Biochemist: The target is the mini-circle protein from Streptomyces: MPTMADPRMDECEELLAAWQEHRAALRRALAGLTDDQARSTPSVSTLSLASLLTHAVRGEPAWIPVIAGRGADWLQRDGQAEFEVPAAETVAGLLAEHERVGTEVAQAVRAVKDFDERVPMPKTPWGPQDEPRTVRWILLHLIGEAARHAGHADLIRESLDGANAFDLQQAAPDA

The starting minibinder is: SIDPKAMKQDDLVALFLKVKERYDNGKEDGEKYGVPPEELAETKALLEALAEELNRRLFYAIAY

Here is the predicted structure of the unmutated complex.
């Protein structure tokens, strides 16, 4: 059974825990798979489990300077390329990087003194610029993205070998 | 012809910045230096096509 949230946790730790739980669901979807299985595209989508993890590893740290209040210039970011799995990449390598990235983002979030203070958003290439947003908003965005991709991962894994999220939670509860 | 979807990111960004500078300069100085309105409109159309692809790639990074 997953541990119930401690009611004495502050908001920062509750939001981080929610984010990490969805990221763990993504990692559990790769449990026991070979590198070839992780790269496969067994659903109607071109997404693979490896591509979802590759995007997470590249995209999550891009928020660190924004969380720190330094803004960001994302003009060079190619979001389609962020899903492209490097030819030499392995499941083990992706899982290790995903854990490291999660620690770095959590560290940046824990360093924030005021979650209600608005910070500059990354510049858009063309058109209206996003208004400043709170760090809380950034965390909610990260939670939503992680949850969405965990859902994609669950369907891809089920399409591959029939394992569903409940089965994976029972088999690898600490992922 | 230019196909922004086929361009590598570095090339797309470089062209976007060049066309944006050309458009911004032409818009500011158009009557003074005789830039035809049709030429400015063509530059704007290209700028918007490049920007649309850059925005689309950013959408995949943050919202897909």
């Amino acid at each position: 059974m997953p541990t119930m949230a401690d009611p004495r946790m502050d908001e920062c730790e509750e939001l981080l825990a929610a984010w990490q739980e969805h990221r763990a669901a993504l990692r559990r979807a790769l449990a026991g798979l070979t590198d070839d299985q992780a790269r496969s595209t067994p659903s109607v989508s071109t997404l693979s489990l490896a591509s979802l993890l590759t995007h997470a590893v590249r995209g999550e740290p891009a928020w660190i300077p924004v969380i720190a209040g330094r803004g960001a210039d994302w003009l060079q970011r190619d979001g389609q390329a962020e899903f492209e799995v490097p030819a030499a990449e392995t499941v083990a390598g992706l899982l290790a990087e995903h854990e490291r990235v999660g620690t770095e983002v959590a560290q940046a979030v824990r360093a924030v003194k005021d979650f209600d203070e608005r910070v500059p958003m990354p510049k858009t290439p063309w058109g209206p610029q996003d208004e400043p947003r709170t760090v809380r908003w950034i965390l909610l965005h990260l939670i939503g993205e992680a949850a969405r991709h965990a859902g994609h991962a669950d369907l891809i894994r089920e399409s591959l070998d029939g394992a569903n999220a409940f089965d994976l939670q029972q088999a690898a509860p600490d992922a | 012809s230019i196909d922004p979807k086929a361009m590598k990111q570095d090339d797309l960004v470089a062209l976007f910045l060049k066309v944006k500078e050309r458009y911004d300069n032409g818009k500011e100085d158009g009557e003074k230096y005789g830039v035809p309105p049709e030429e400015l409109a063509e530059t704007k159309a290209l700028l918007e096509a490049l920007a649309e692809e850059l925005n689309r790639r950013l959408f995949y990074a943050i919202a897909y």

Every structure and binding effect we discuss is a computational prediction, not a measurement.

I claim that a design with Gln9→Met, Leu17→Phe, Ala61→Met and Ala63→Tyr binds about as well as the starting one. True or false?

Structural biologist: False; predicted binding is far worse, with no reliable placement on the target. The binder's Gln9 originally hydrogen-bonds to the backbone of target Leu75 and Arg77. Methionine's side chain cannot do that, though any of the substitutions could be responsible. The start remains our working design.

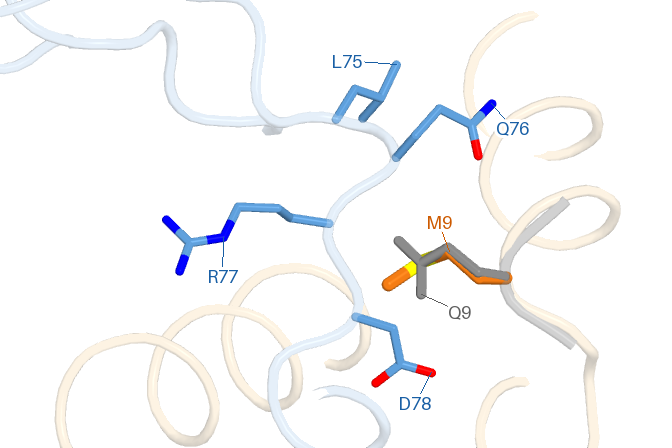
Gln9→Met overlaid on the earlier pose near target Leu75, Gln76, Arg77 and Asp78, with the old side chain gray, the new one orange and target residues blue. These views use one predicted model apiece and draw its polar contacts as dashes; the text goes by what most predictions agree on, which may be fewer bonds.

Biochemist: Is a design with Leu17→Lys, Glu48→Val, Ala51→Asp and Ala61→Ser stronger or weaker?

Structural biologist: Much weaker in the prediction, and its position is uncertain. Charges replace binder Leu17 and Ala51, which rest against target Leu75 and Trp126 respectively. That may be unfavorable, but I cannot single out a cause.

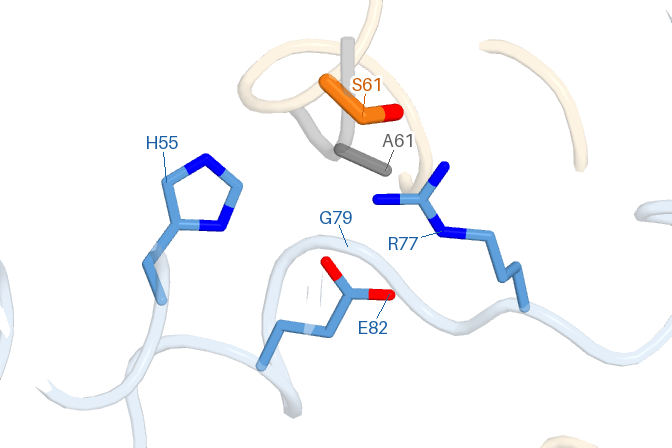
Ala61→Ser overlaid on the earlier pose near target His55, Arg77, Gly79 and Glu82.

Biochemist: Predict the consequence of Leu54→Glu, Asn55→Glu, Arg56→Phe and Ile62→Leu.

Structural biologist: Probably far weaker engagement, without a dependable pose. Glutamate replaces a leucine lying against target Leu75 and Pro125, while phenylalanine cannot keep binder Arg56's hydrogen bond to target Gln80. Either might contribute.

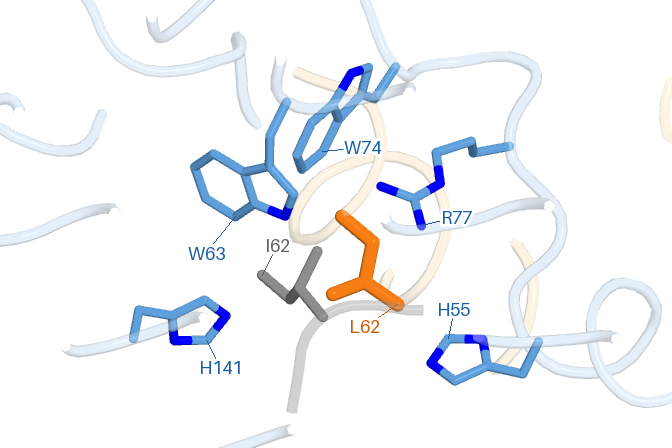
Ile62→Leu overlaid on the earlier pose near target Trp63, Trp74 and His141.

Biochemist: Could Phe16→Met, Leu54→Phe, Arg57→Lys and Tyr60→Met cost the binder some grip?

Structural biologist: Yes, the modelled grip loosens. Binder Lys57 keeps the salt bridge to target Asp78, and Met60 still meets target Gly79 and Gln80. Binder Met16 trades target Leu75 for Trp126, while Phe54 trades Pro125 for Trp126. These contacts do not clearly explain the loss.

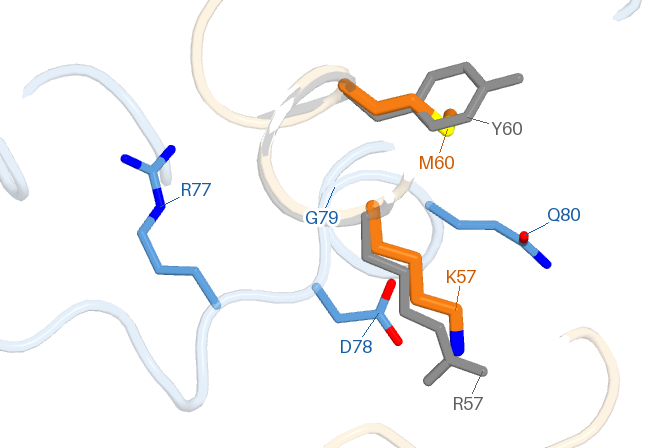
Arg57→Lys and Tyr60→Met beside target Arg77, Asp78, Gly79 and Gln80.

Biochemist: Give me a call on the binder's Leu47→Phe: keep, cut or indifferent?

Structural biologist: Indifferent; predicted binding is flat. Leucine rests against target Trp126, whereas the larger phenylalanine only grazes it, suggesting that this contact matters little. The working design stays.

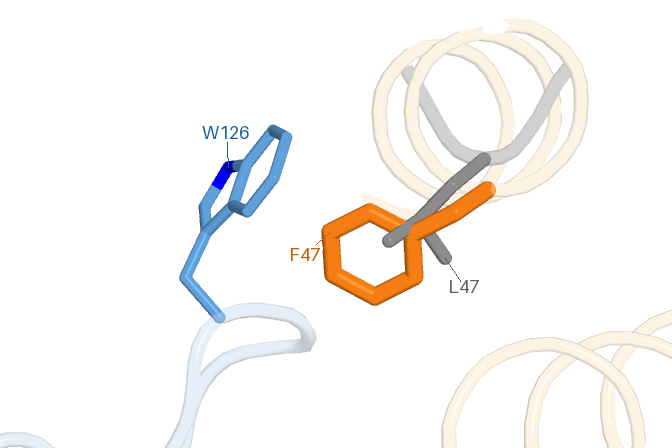
Leu47→Phe beside target Trp126.

Biochemist: Do Gln9→Met, Asp10→Lys, Glu21→Ala and Ala61→Met strengthen binding?

Structural biologist: No, computed binding is much weaker, with no trustworthy arrangement. Binder Asp10 and Glu21 have little or no target contact to lose. Suspicion falls on the methionines at 9 and 61, shared with the first design, though neither is isolated.

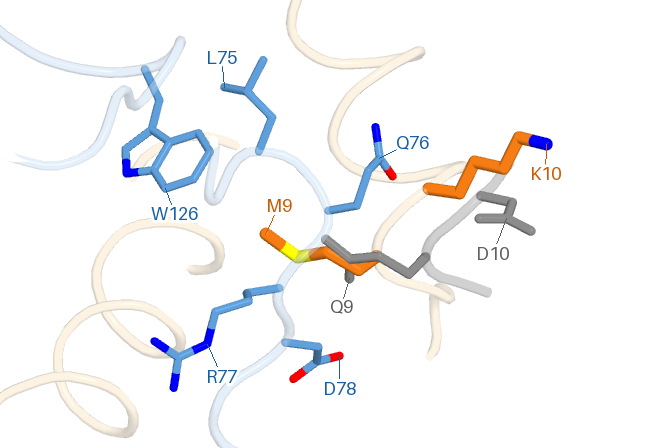
Gln9→Met and Asp10→Lys near target Leu75, Gln76, Arg77, Asp78 and Trp126.

Biochemist: With Ala61→Ser alone, I claim binding matches the working design. True or false?

Structural biologist: False; it is predicted to be worse. The alanine's backbone hydrogen-bonds to target Arg77. Serine bonds to the backbone of target Gly79 instead, and binder Tyr64 loses its backbone bond to target Arg148. The hydroxyl may shift the end of the helix unfavorably.

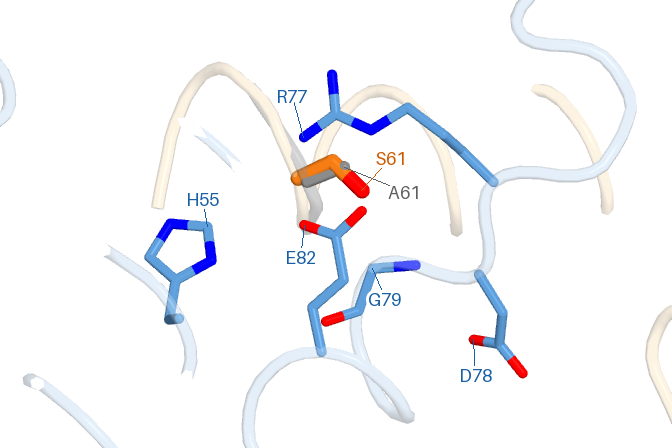
Ala61→Ser beside target His55, Arg77, Asp78, Gly79 and Glu82.

Biochemist: Does Leu54→Phe alone give a stronger or weaker binder?

Structural biologist: Stronger, by prediction, so it becomes the working design. The ring keeps contact with target Leu75 and reaches Trp126 instead of Pro125, while binder Phe16 gains both Pro125 and Trp126. A snugger aromatic cluster plausibly explains the gain, which the earlier combination containing Phe54 did not show.

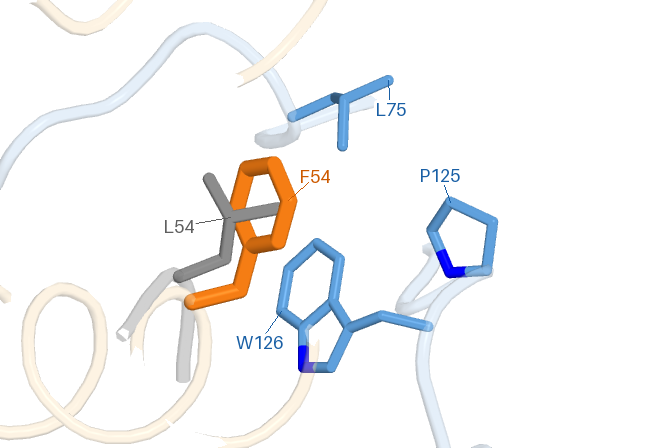
Leu54→Phe beside target Leu75, Pro125 and Trp126.

Biochemist: What do you predict for Asp10→Lys, Phe54→Leu, Ile62→Tyr and Ala63→Asn?

Structural biologist: Probably stronger engagement, and all four carry forward. Binder Tyr62 keeps isoleucine's contacts with target Trp63, Trp74 and His141, adds Met121 and Pro122, and hydrogen-bonds to Asp130. That suits a hydrophobic pocket with a polar edge. Binder Asn63 gains a backbone bond to target Arg148, the restored Leu54 meets target Trp126, and Lys10 stays peripheral. The credit belongs to the set.

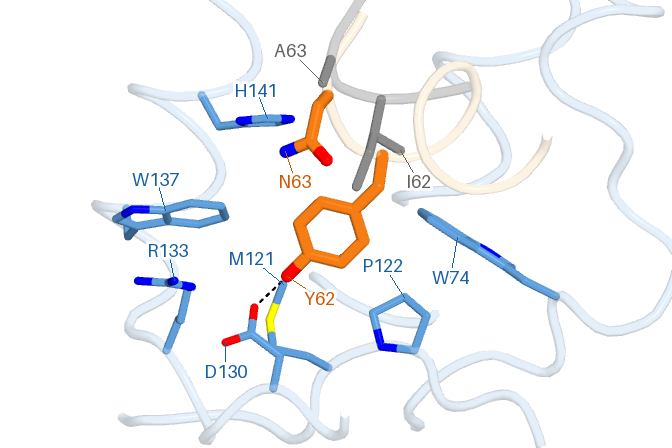
Ile62→Tyr and Ala63→Asn near target Trp74, Met121, Pro122, Asp130, Trp137 and His141.

Biochemist: Could Phe16→Trp, Arg56→Glu, Leu58→Ser and Ala61→Glu cost some grip?

Structural biologist: Yes, the predicted grip slackens. Binder Glu61 forms a salt bridge with target Arg77 but also sits near target Glu145, where repulsion may offset it. Binder Glu56 loses arginine's hydrogen bond to target Gln80. Ser58 gains one to target Trp126 and Trp16 preserves phenylalanine's contacts, yet the combination falls short.

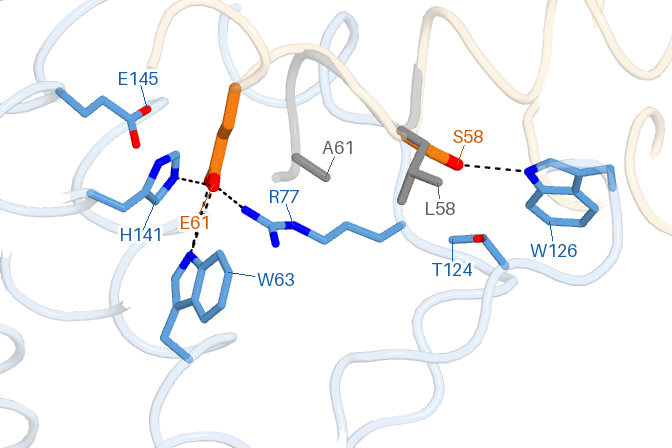
Ala61→Glu and Leu58→Ser near target Arg77, Trp126 and Glu145, with the old binder overlaid on the new pose.

Biochemist: Keep, cut or indifferent on Asn55→Leu?

Structural biologist: Cut; modelled binding worsens sharply. Leucine still touches target Trp126 but cannot make asparagine's hydrogen bond to its backbone. Farther away, binder Tyr64 loses contact with target His55 and His152, so the damage may extend beyond the local bond.

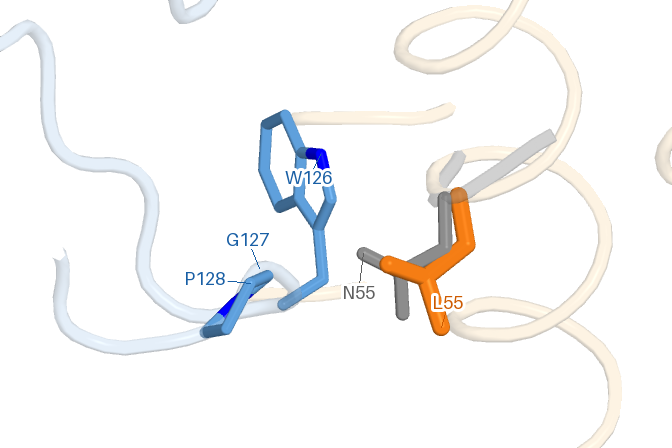
Asn55→Leu beside target Trp126, Gly127 and Pro128.

Biochemist: Do Asn55→Arg, Arg57→Ile, Ala61→Ile and Tyr62→Leu strengthen binding?

Structural biologist: No, predicted binding is far weaker, and the binder has no convincing placement. The substitutions remove the side chains that pair with target Asp78 and Asp130, and add bulk beside target Arg77. Their individual costs are unresolved.

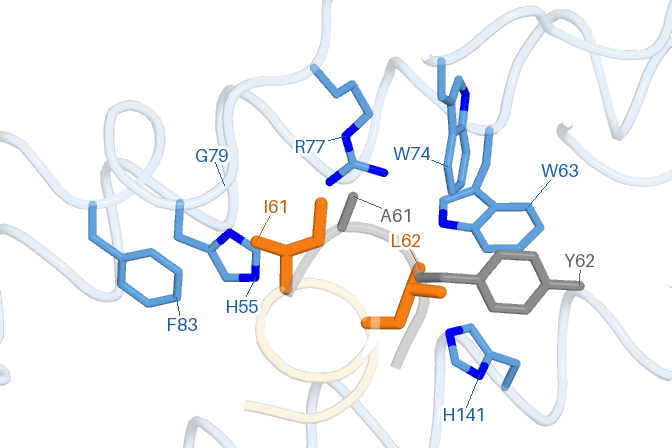
Tyr62→Leu and Ala61→Ile near target Trp63, Trp74, Arg77 and His141.

Biochemist: I claim Tyr62→Leu by itself leaves binding about equal. True or false?

Structural biologist: False; computed binding is worse. Leucine retains target Trp63 and Trp74 but loses Met121, Pro122 and the hydrogen bonds to Asp130 and His141. Binder Tyr64 also rearranges its contacts. Tyrosine's reach and hydroxyl appear to matter here.

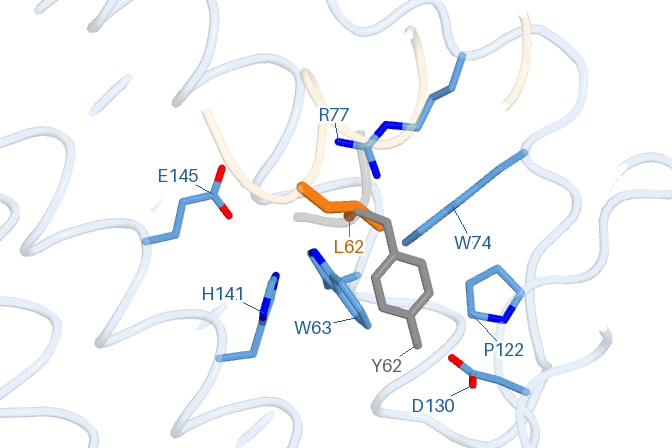
Tyr62→Leu beside target Trp63, Trp74, Pro122, Asp130 and His141.

Biochemist: Stronger or weaker with Ala41→Glu, Ala51→Glu, Glu53→Gln and Leu58→Trp?

Structural biologist: Stronger in the prediction, making this the working design. Where leucine only brushed the target, binder Trp58 settles against target Trp74, Pro122 and Thr124, plausibly filling spare room. Binder Gln53 hydrogen-bonds to target Gln80 as Arg56 gives up that bond. Neither new glutamate makes steady contact, and no substitution is isolated. Binder Asn55 loses its hold on target Trp126, so that bond is apparently dispensable here.

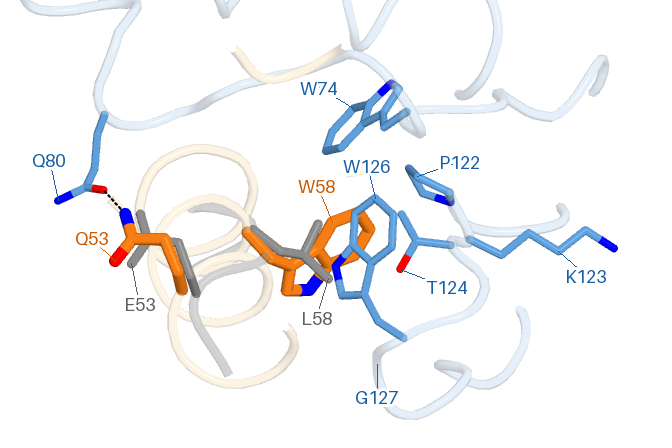
Leu58→Trp and Glu53→Gln near target Trp74, Gln80, Pro122 and Thr124.

Biochemist: Predict the effect of Lys10→Met, Phe16→Gln, Leu54→Phe and Asn63→Asp.

Structural biologist: Probably much weaker engagement, with the pose left uncertain. Glutamine removes the ring lying against target Pro125 and Trp126. Phe54 helped earlier, but its neighbors now differ, so the cause remains open.

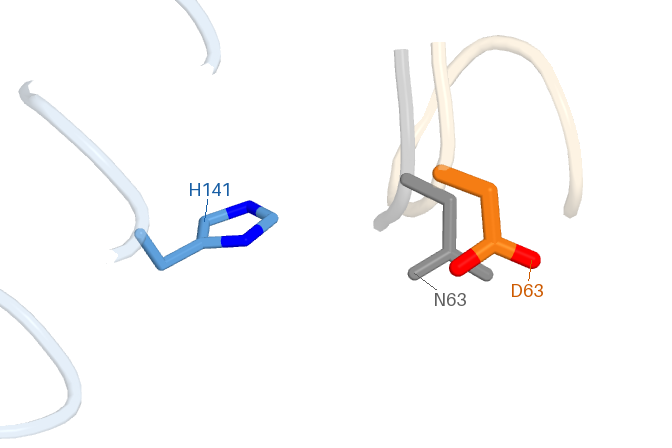
Asn63→Asp near target His141.

Biochemist: Could Leu54→Lys cost the binder some grip?

Structural biologist: Yes, the predicted grip loosens greatly. Lysine still touches target Trp126, but binder Phe16 loses target Pro125, Tyr62 loses Met121, and Asn63 loses its bond to Arg148. A charge probably disturbs this hydrophobic cluster, which accommodates leucine or phenylalanine.

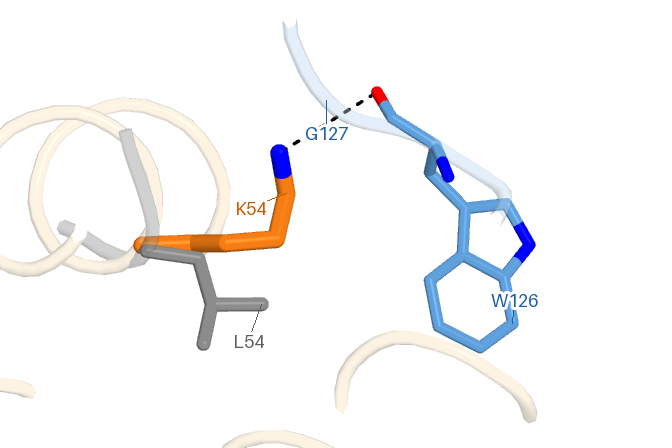
Leu54→Lys beside target Trp126 and Gly127.

Biochemist: Which design is best overall?

Structural biologist: The working design, carrying Asp10→Lys, Ala41→Glu, Ala51→Glu, Glu53→Gln, Leu58→Trp, Ile62→Tyr and Ala63→Asn. It is predicted to bind far better than the start, with a confidently modelled interface. Its sequence is: SIDPKAMKQKDLVALFLKVKERYDNGKEDGEKYGVPPEELEETKALLEALEEQLNRRWFYAYNY

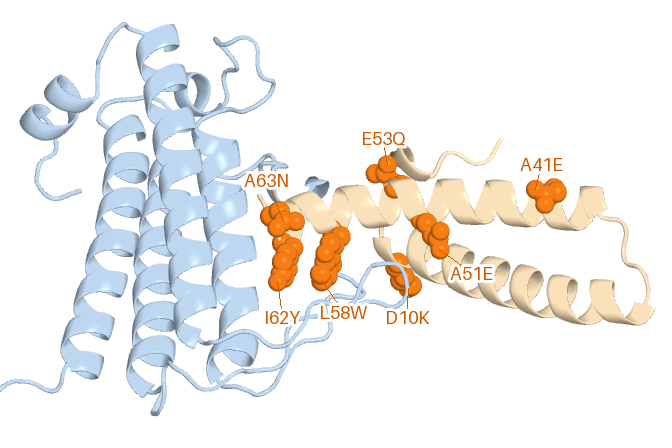
The final complex, with the target pale blue, the binder pale orange and side chains that differ from the start as orange spheres.

Biochemist: What does this target want from a binder?

Structural biologist: The predictions favor hydrophobic binder residues at 13, 16 and 54 around target Trp126, and large aromatics near target Trp74: tryptophan at 58 and tyrosine at 62, whose hydroxyl can reach target Asp130. Along the target's stretch from Leu75 to Gln80, the favored design uses glutamines at 9 and 53 for hydrogen bonds, a positive charge at 57 for Asp78, and a small alanine at 61. Binder Tyr60 and Tyr64 meet target Phe83, while the backbone at 63 and 64 bonds to target Arg148, His55 and His149.

The clearest things to avoid, from single substitutions, are lysine at 54, leucine at 55 or 62, and serine at 61. Larger residues at 61 and replacements for Gln9 or Phe16 also fare poorly in the predictions, though only in combinations.